The target is a bacterial glutamine amidotransferase domain-containing protein.

Target sequence: MNKHVLIFRHLECEGPGYLADYLDQAGIAHRLIRIDCGESAPEQLEPDVAGLVFMGGPMSVNDPLPWLNAELNLVRAAAKTGLPVLGHCLGGQIISKALGATIAPMGFREIGWHPVERCDNAAPSEWLGELPASFDAFHWHGEHFTLPTGAQHLLRSAACEHQAYALGNMLALQCHVEMTPALVHEWCRLYARELDAPTGSVQDAEAMTAGLDTKTAQLNRIADTLYGHWISRL

Starting nanobody (VHH), numbered sequentially like the target: QWQLVESGGGLVQAGGSLRLSCTASGFDSRIISMGWYRQTAGNEREWVAFILSGGYLIYADSVKGRFTISRDNAKNTVYLQMNSLKPEDTAVYYCAAPLLIVGEGLHWGQGTPVTVSS

Modelled complex:
């Protein structure tokens, strides 16, 4: 049986980015489900699905979105069988809501390149491997999640205590490790209104795009560690 | 500021029709999708029909075949044509859009009441 990863996209500009490149190089088959174009999440997990990935978007899991319940049900089904699940930003919040965690507004936004710190010092997680104690990640969010029961807290930032956790074969990220230079430029253009009043937690487009090739290359090496451990569970 | 303004609600007899309109101020390519919800007293808002950002139309099972959603981009307006109305369609109808502003969730209009009498 040929197996593949399902990747759920919720907005055209928030596709898999570097993740697709990583999966291609690893020889992992994957299929994009374009929720933003009216494609539907399957009602149940088929035997040829090896894992689920949920991408980001500006939506809130606390709104009655037409497509949300189907995705929540898939995560719950995956949790029962141990199927690997990966989530970025909104996708991390989808995983968290499915597992009974709370998603709530922060009251401010975290946007741009900001450091995240490991919080697994007492019991180092294999998910983080040899990653440094602190590294820059890309951020674009205004809500946060609590940790589901039994989750290992992996990363935090100054603005957001819960930047990543693992639970079984599920990895939930609040930050974006999938960014490419093209995606950063595109998001700065499409989401420009969010950048009108920079703060300590909100960078402007000039700051976000400065040295971008170096920043995304460094981010891709972080992603290699996280994605490598995730695909080892497929 | 982004505003969504609904119109077209009212009293109609069962079997009749109404056309709701939702006009967006400041509507542009940043509005990723737009659709209709409805709410009865004491219940949560439920989605009715939606135009997704790719132009695809989706409908709740309770209204398929009776309601049609459409968009007129020149007028920044989304319509809900409601045919074969039933008393259970009585609700306050809201248009909503998920805007490209993280942490804001759905942006809601003020609502337009629809009453379907027998």
């Amino acid at each position: 049986m040929n197996k593949h990863v399902l990747i759920f996209r919720h907005l055209e500009c928030e596709g898999p980015g570097y993740l697709a490149d990583y999966l291609d190089q690893a020889g992992i088959a994957h299929r994009l489900i374009r929720i933003d174009c009216g494609e539907s999440a399957p009602e149940q997990l088929e035997p040829d699905v090896a894992g689920l990935v949920f991408m980001g978007g500006p939506m809130s899991v606390n709104d009655p979105l037409p497509w949300l319940n189907a995705e929540l049900n898939l995560v719950r089904a995956a949790a029962k069988t141990g199927l690997p699940v990966l989530g970025h930003c909104l996708g991390g919040q989808i995983i968290s809501k499915a597992l009974g965690a709370t998603i709530a507004p922060m009251g401010f936004r975290e946007i741009g390149w900001h450091p995240v710190e490991r919080c697994d010092n007492a019991a180092p997680s294999e998910w983080l491997g040899e990653l440094p104690a602190s590294f820059d990640a890309f951020h674009w969010h205004g809500e946060h999640f609590t940790l589901p029961t039994g989750a290992q807290h992996l990363l935090r930032s100054a603005a957001c205590e819960h930047q990543a956790y693992a639970l079984g074969n599920m990895l939930a990220l609040q930050c974006h490790v999938e960014m490419t230079p093209a995606l950063v430029h595109e998001w700065c253009r499409l989401y420009a209104r969010e950048l009108d009043a920079p703060t300590g937690s909100v960078q402007d487009a000039e700051a976000m795009t400065a040295g971008l090739d170096t920043k995304t290359a460094q981010l891709n090496r972080i992603a290699d560690t996280l994605y490598g451990h995730w695909i080892s569970r497929l | 500021q982004w505003q969504l303004v609904e119109s077209g609600g009212g009293l109609v007899q069962a079997g009749g029709s109404l056309r709701l309109s939702c006009t967006a101020s400041g509507f542009d390519s940043r509005i990723i999708s737009m659709g209709w919800y409805r709410q009865t007293a004491g219940n949560e808002r439920e989605w009715v029909a939606f135009i997704l950002s790719g132009g695809y139309l989706i409908y709740a099972d309770s209204v398929k075949g009776r309601f049609t959603i459409s968009r007129d981009n020149a007028k920044n307006t989304v319509y809900l044509q409601m045919n074969s109305l039933k008393p259970e369609d009585t609700a306050v109808y809201y248009c909503a859009a998920p805007l490209l502003i993280v942490g804001e969730g759905l942006h809601w209009g003020q609502g337009t009441p629809v009453t379907v009498s027998s």

All structures and binding effects here are computed and have not been tested experimentally.

The first candidate carries the nanobody mutations Ser29→Phe in CDR1 and Ser53→Pro in CDR2, and it scores far below the starting design. Position 29 has no steady target contact with either side chain. Ser53 hydrogen-bonds to the backbone of the target's Asp36, whereas proline, with no hydroxyl, only grazes that residue. The lost bond or a stiffer loop could be responsible, though neither mutation is tested alone.

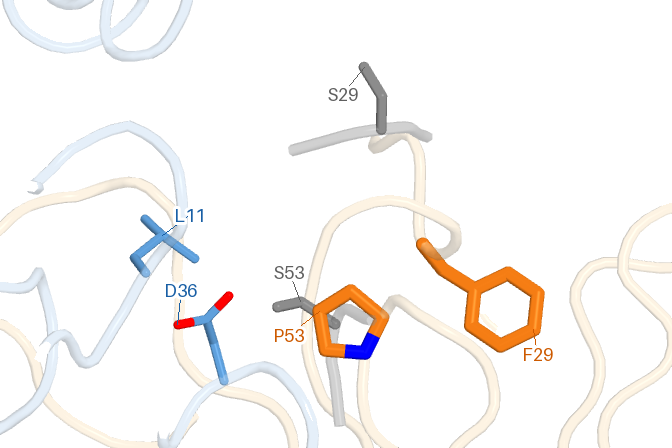
Ser53→Pro and Ser29→Phe are shown with the target's Leu11 and Asp36, with old side chains in gray, new ones in orange and target residues in blue. The close-ups each come from a single predicted structure, whose polar contacts are dashed; the description keeps to bonds found in a majority of the models.

With Asp28→Glu in CDR1 and Leu106→Val in CDR3, predicted binding is weaker. Valine keeps leucine's packing and backbone hydrogen bond with the target's Asp63, while Glu28 loses a faint contact with the target's Arg193. The nanobody's Val102 also shifts its packing from target Arg109 to Glu194. These small differences do not clearly explain the drop.

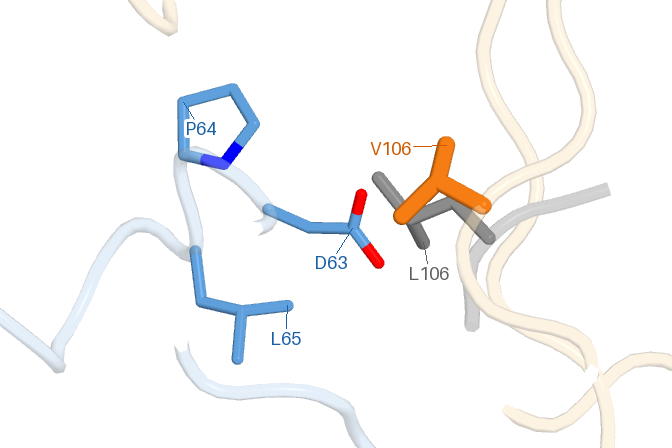
Leu106→Val is shown beside the target's Asp63, Pro64 and Leu65.

Combining Ser53→Tyr with the CDR3 mutations Ile101→Asn and Val102→Gln gives a much poorer predicted binder. In the parent sequence, Ile101 rests against the target's Glu194, and Val102 nestles among its Pro58, Arg109, Trp140 and His141. The candidate cannot be placed reliably on the target, so its contacts are unknown. Polar amides may be poor substitutes for these two hydrophobic side chains, and the Ser53 hydroxyl is gone too.

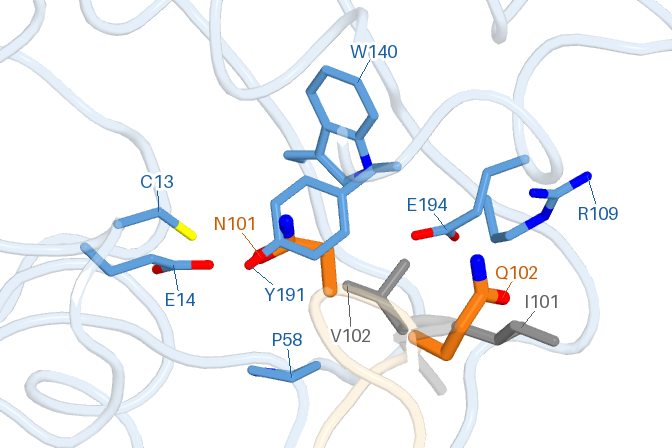
Val102→Gln and Ile101→Asn are overlaid on the parent's pose, among target residues including Pro58, Arg109, Trp140 and Glu194.

The set Leu52→Asn, Val102→Tyr and Gly103→Arg is computed to be highly unfavorable. In the parent's CDR2, Leu52 lies against the target's Asp36, while Gly103 in CDR3 skims the target's Gly142 and Glu143. Again, no dependable pose emerges. One plausible reading is that two large side chains crowd a space that accommodates valine and glycine.

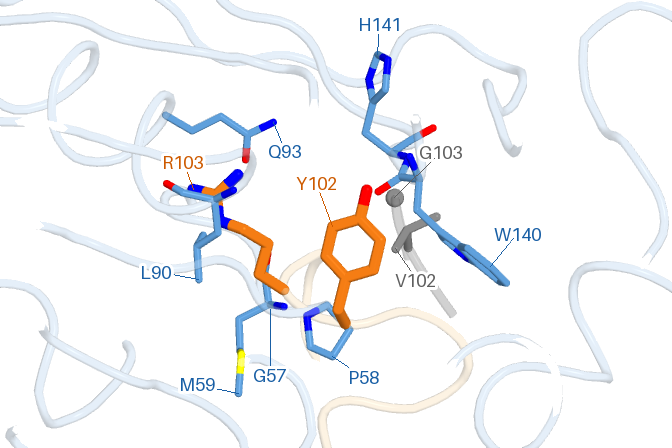
Val102→Tyr and Gly103→Arg are overlaid on the parent's pose, with target residues including Pro58, Met59, Trp140 and His141.

A candidate with Leu99→Pro, Ile101→Glu and Val102→Ile, all in CDR3, scores far below the parent sequence. Leu99 has only a glancing contact with the target's Pro58 to lose, and the new complex is too uncertain to interpret. Proline might distort the loop, or even one extra carbon at position 102 might fit badly. The starting design remains the parent.

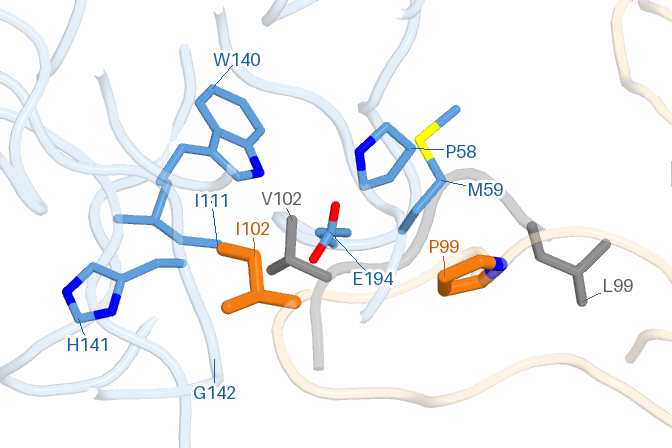
Val102→Ile and Leu99→Pro are laid onto the parent's pose, with target residues including Pro58, Trp140, His141 and Glu194.

Ser33→Asp in CDR1, together with Pro98→Leu and Ile101→Arg in CDR3, makes a better predicted binder. Neither Ser33 nor Pro98 has a steady target contact. Asp33 now brushes the target's Met59, and Leu98 packs against both Pro58 and Met59, a natural hydrophobic match.

Where isoleucine meets only the target's Glu194, Arg101 forms a salt bridge with its Glu14, lies against Tyr191, and hydrogen-bonds to His176 and the backbones of Gly57 and Trp140. The nanobody's Glu104 also gains a salt bridge with target Arg109. This comparison cannot divide the credit, and all three mutations enter the parent sequence.

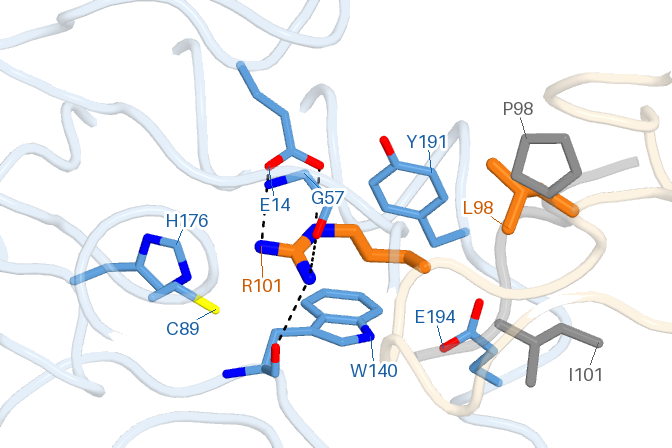
Ile101→Arg and Pro98→Leu are shown with target residues including Glu14, Gly57, Trp140, His176 and Tyr191.

Leu100→Arg, alone in CDR3, is computed to be favorable and is carried forward. Leucine sits against the target's Glu194, whereas arginine lies along Leu190 and Tyr191 in a target helix, probably using the nonpolar stretch of its long side chain. Next door, the nanobody's Arg101 gives up its salt bridge with target Glu14 and settles against Glu194, near the target's positively charged Arg109. That bridge therefore appears dispensable.

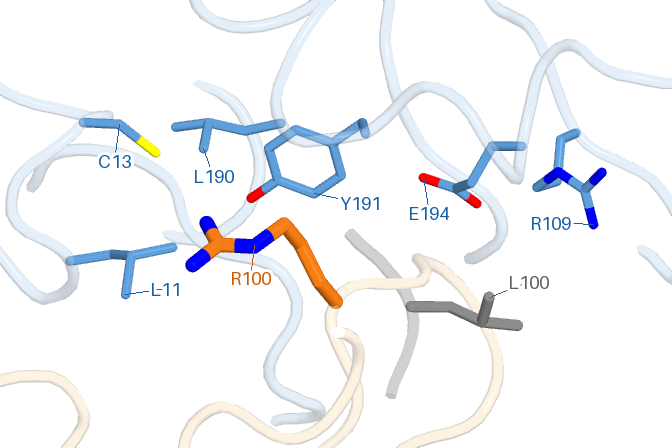
Leu100→Arg is shown with target residues including Leu190, Tyr191 and Glu194.

After Arg100→Glu, Arg101→Phe and Gly105→Ser, predicted binding is much weaker. Glu100 keeps contact with the target's Tyr191 but loses Leu190. Phe101 leans on the target's Arg109 and Glu194, and Ser105, like glycine, only skims its Ser60 and Asp63. The loop seems to be reseated: Leu98 comes off target Pro58, and Val102 loses its backbone hydrogen bond to target Glu194. New backbone bonds to Pro58 from the nanobody's Gly103 and Glu104 apparently do not compensate.

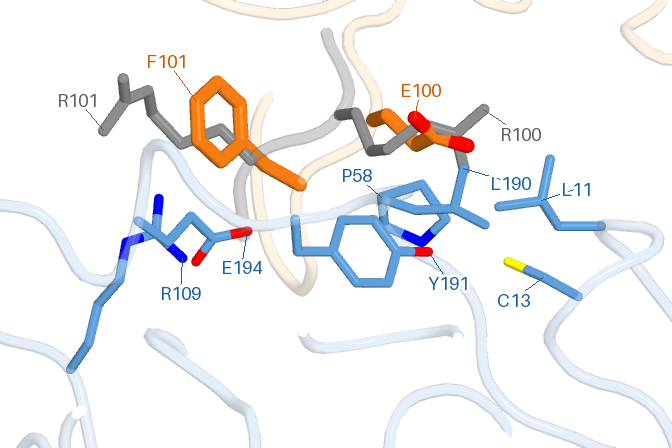
Arg100→Glu and Arg101→Phe are shown with target residues including Arg109, Leu190, Tyr191 and Glu194.

Pairing Asp33→Ser with Ser53→Pro yields a far poorer predicted binder. Both parent residues make only light contact, Asp33 with the target's Met59 and Ser53 with its Leu11 and Asp36, and the candidate has no trustworthy pose. Pro53 has now appeared in two large losses. Because Ser53 lacks its earlier hydrogen bond in this parent, the suspicion falls on proline's effect on the shape of CDR2.

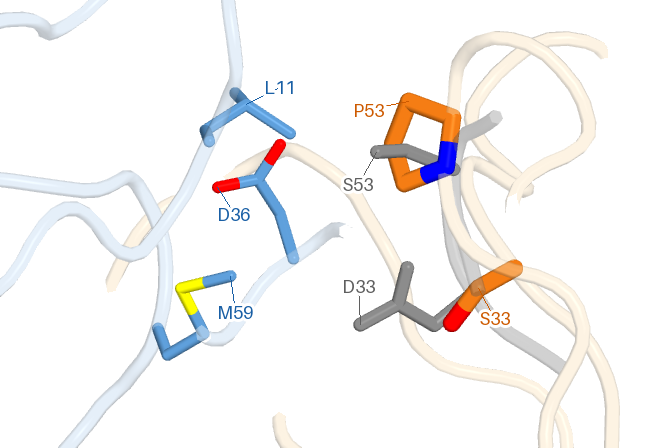
Ser53→Pro and Asp33→Ser are shown with the target's Leu11, Asp36 and Met59.

The candidate bearing Leu52→Ser, Arg100→Phe and Gly103→Ser scores below the parent sequence. Ser52 scarcely reaches the target's Asp36, which leucine covers, and Phe100 trades the target's Leu190 and Tyr191 for Glu194. Unlike glycine, Ser103 hydrogen-bonds to target Glu143 and the backbones of Pro58 and Met59. Meanwhile, the nanobody's Ile58 and Leu98 lose their packing on target Pro66 and Pro58, respectively. The added polar bonds seem not to repay the lost nonpolar contact.

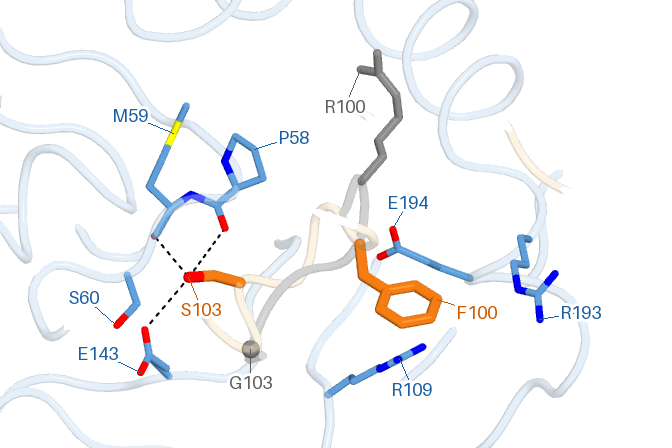
Arg100→Phe and Gly103→Ser are shown with target residues including Pro58, Met59, Glu143 and Glu194.

With Arg30→Pro in CDR1 and Arg100→Leu, predicted binding is stronger, and both join the parent sequence. Arg30 has no steady contact by this stage, while Pro30 lightly touches the target's Arg193. Leu100 covers the target's Leu190 and Tyr191 as arginine does.

With leucine restored, this candidate differs only at position 30 from the earlier parent that introduced Leu98, so its advantage over that design points to Pro30. Proline may steady CDR1, or it may help by removing a positive charge that sits near target Arg193 in the starting design.

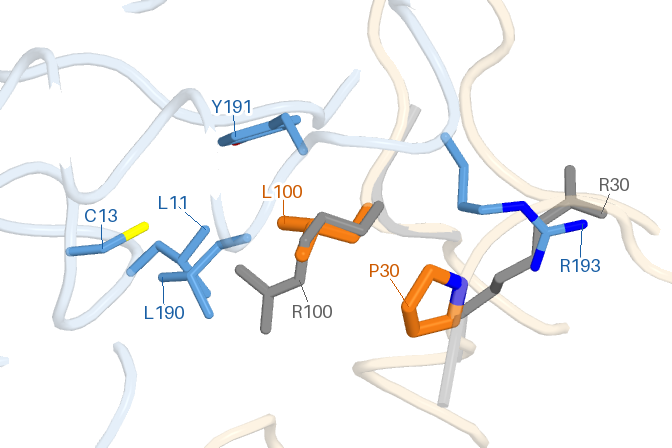
Arg100→Leu and Arg30→Pro are shown with target residues including Leu190, Tyr191 and Arg193.

Ser29→Gly plus the CDR2 mutation Tyr56→Arg scores about level with the parent sequence, which is retained. Position 29 grazes the target's Arg193 either way, and Arg56 keeps tyrosine's contact with target Cys37 while adding Gly38. The nanobody's Asp28 exchanges a backbone hydrogen bond to Arg193 for a salt bridge, but also approaches the target's negative Asp196, so these effects may cancel.

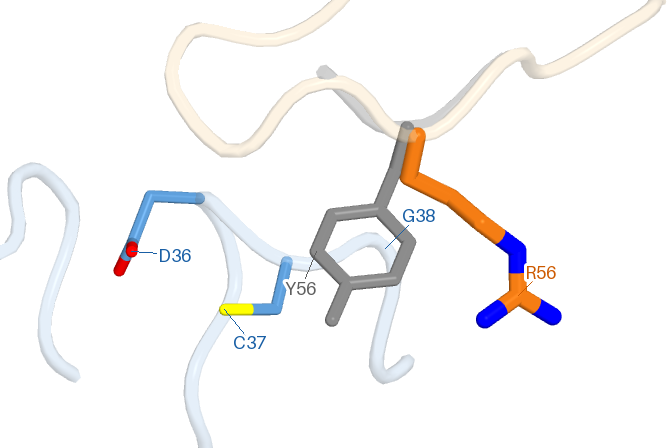
Tyr56→Arg is shown beside the target's Asp36, Cys37 and Gly38.

Arg101→Glu reverses a charge and leaves predicted binding essentially unchanged. Glutamate still lies against the target's Glu194 and forms a salt bridge with its Arg109, where arginine faces a like charge. That attraction may be offset by placing an acid beside Glu194, or by the cost of shedding water. Arg101 stays.

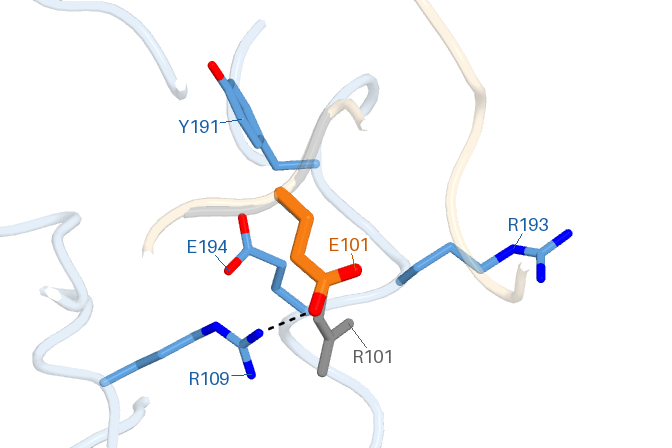
Arg101→Glu is shown with the target's Arg109, Tyr191, Arg193 and Glu194.

Asp33→Ser with Phe50→Glu in CDR2 is computed to be roughly neutral and is not adopted. Ser33 loses the light contact with target Met59, Glu50 loses phenylalanine's packing on target Pro66, and the nanobody's Tyr37 drops its hydrogen bond to the backbone of target Pro64. The contacts do not show why these losses cost so little. Still, tolerance of Ser33 here suggests that Pro53 was the problem when those two were paired.

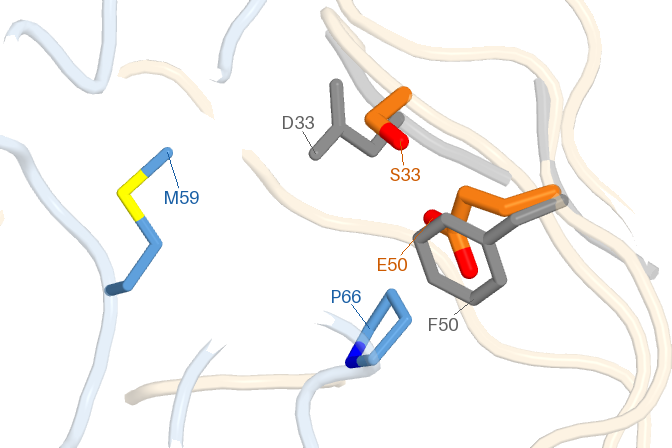
Phe50→Glu and Asp33→Ser are shown with the target's Met59 and Pro66.

Arg101→Ile restores the starting residue and gives a comparable predicted binder, leaving the parent sequence in place. Isoleucine keeps the contact with target Glu194 and rests against Arg109 without a charge. Since basic, acidic and hydrophobic residues fare alike here, arginine's chemistry appears unnecessary in this background.

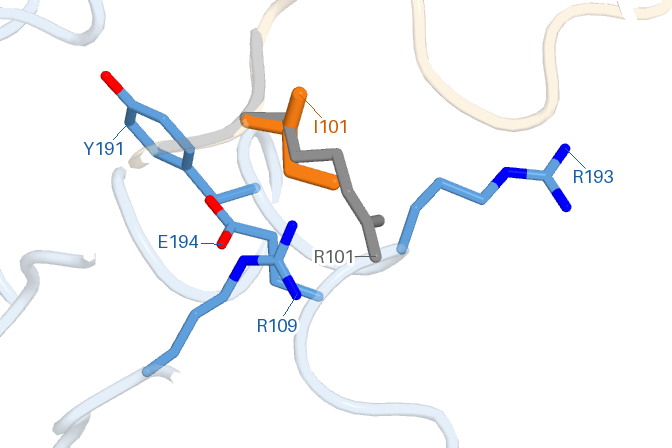
Arg101→Ile is shown with the target's Arg109, Tyr191, Arg193 and Glu194.

The best design overall carries Arg30→Pro, Ser33→Asp, Pro98→Leu and Ile101→Arg. It scores far above the start, and its interface is predicted with confidence.

Final sequence: QWQLVESGGGLVQAGGSLRLSCTASGFDSPIIDMGWYRQTAGNEREWVAFILSGGYLIYADSVKGRFTISRDNAKNTVYLQMNSLKPEDTAVYYCAALLLRVGEGLHWGQGTPVTVSS

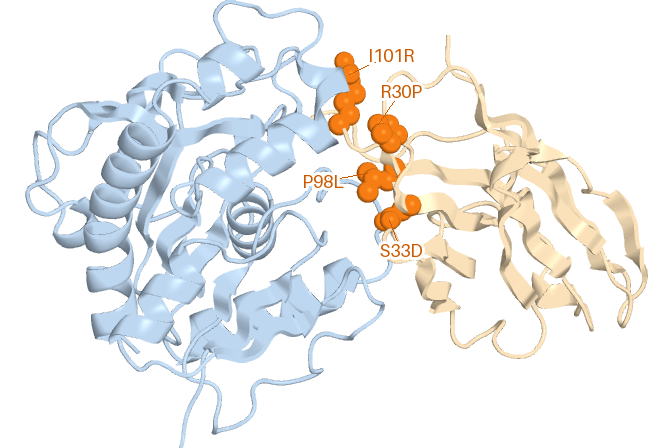
The final complex is shown with the target in pale blue, the nanobody in pale orange and the side chains that differ from the start as orange spheres.

For this target, the predictions favor a CDR3 that lays nonpolar side chains on nonpolar patches. Leu98 covers the target's Pro58 and Met59 and is a likely contributor, although never isolated, because reverting either companion mutation changes little. Position 100 suits leucine or arginine reaching the target's Leu190 and Tyr191. Compact Val102 fits among the target's Pro58, Arg109, Trp140 and His141, with a backbone bond to Glu194, while position 101 accepts arginine, glutamate or isoleucine.

Around this core, the nanobody's Leu106 meets target Asp63, Leu52 meets target Asp36, and the framework aromatics Tyr37, Trp47 and Trp108 cover the target's Pro64 and Pro66. Proline is preferred to arginine at nanobody position 30. The predictions argue against proline at 53, larger replacements for Val102, and trading hydrophobic packing for extra hydrogen bonds, though each of these warnings rests on candidates with several mutations.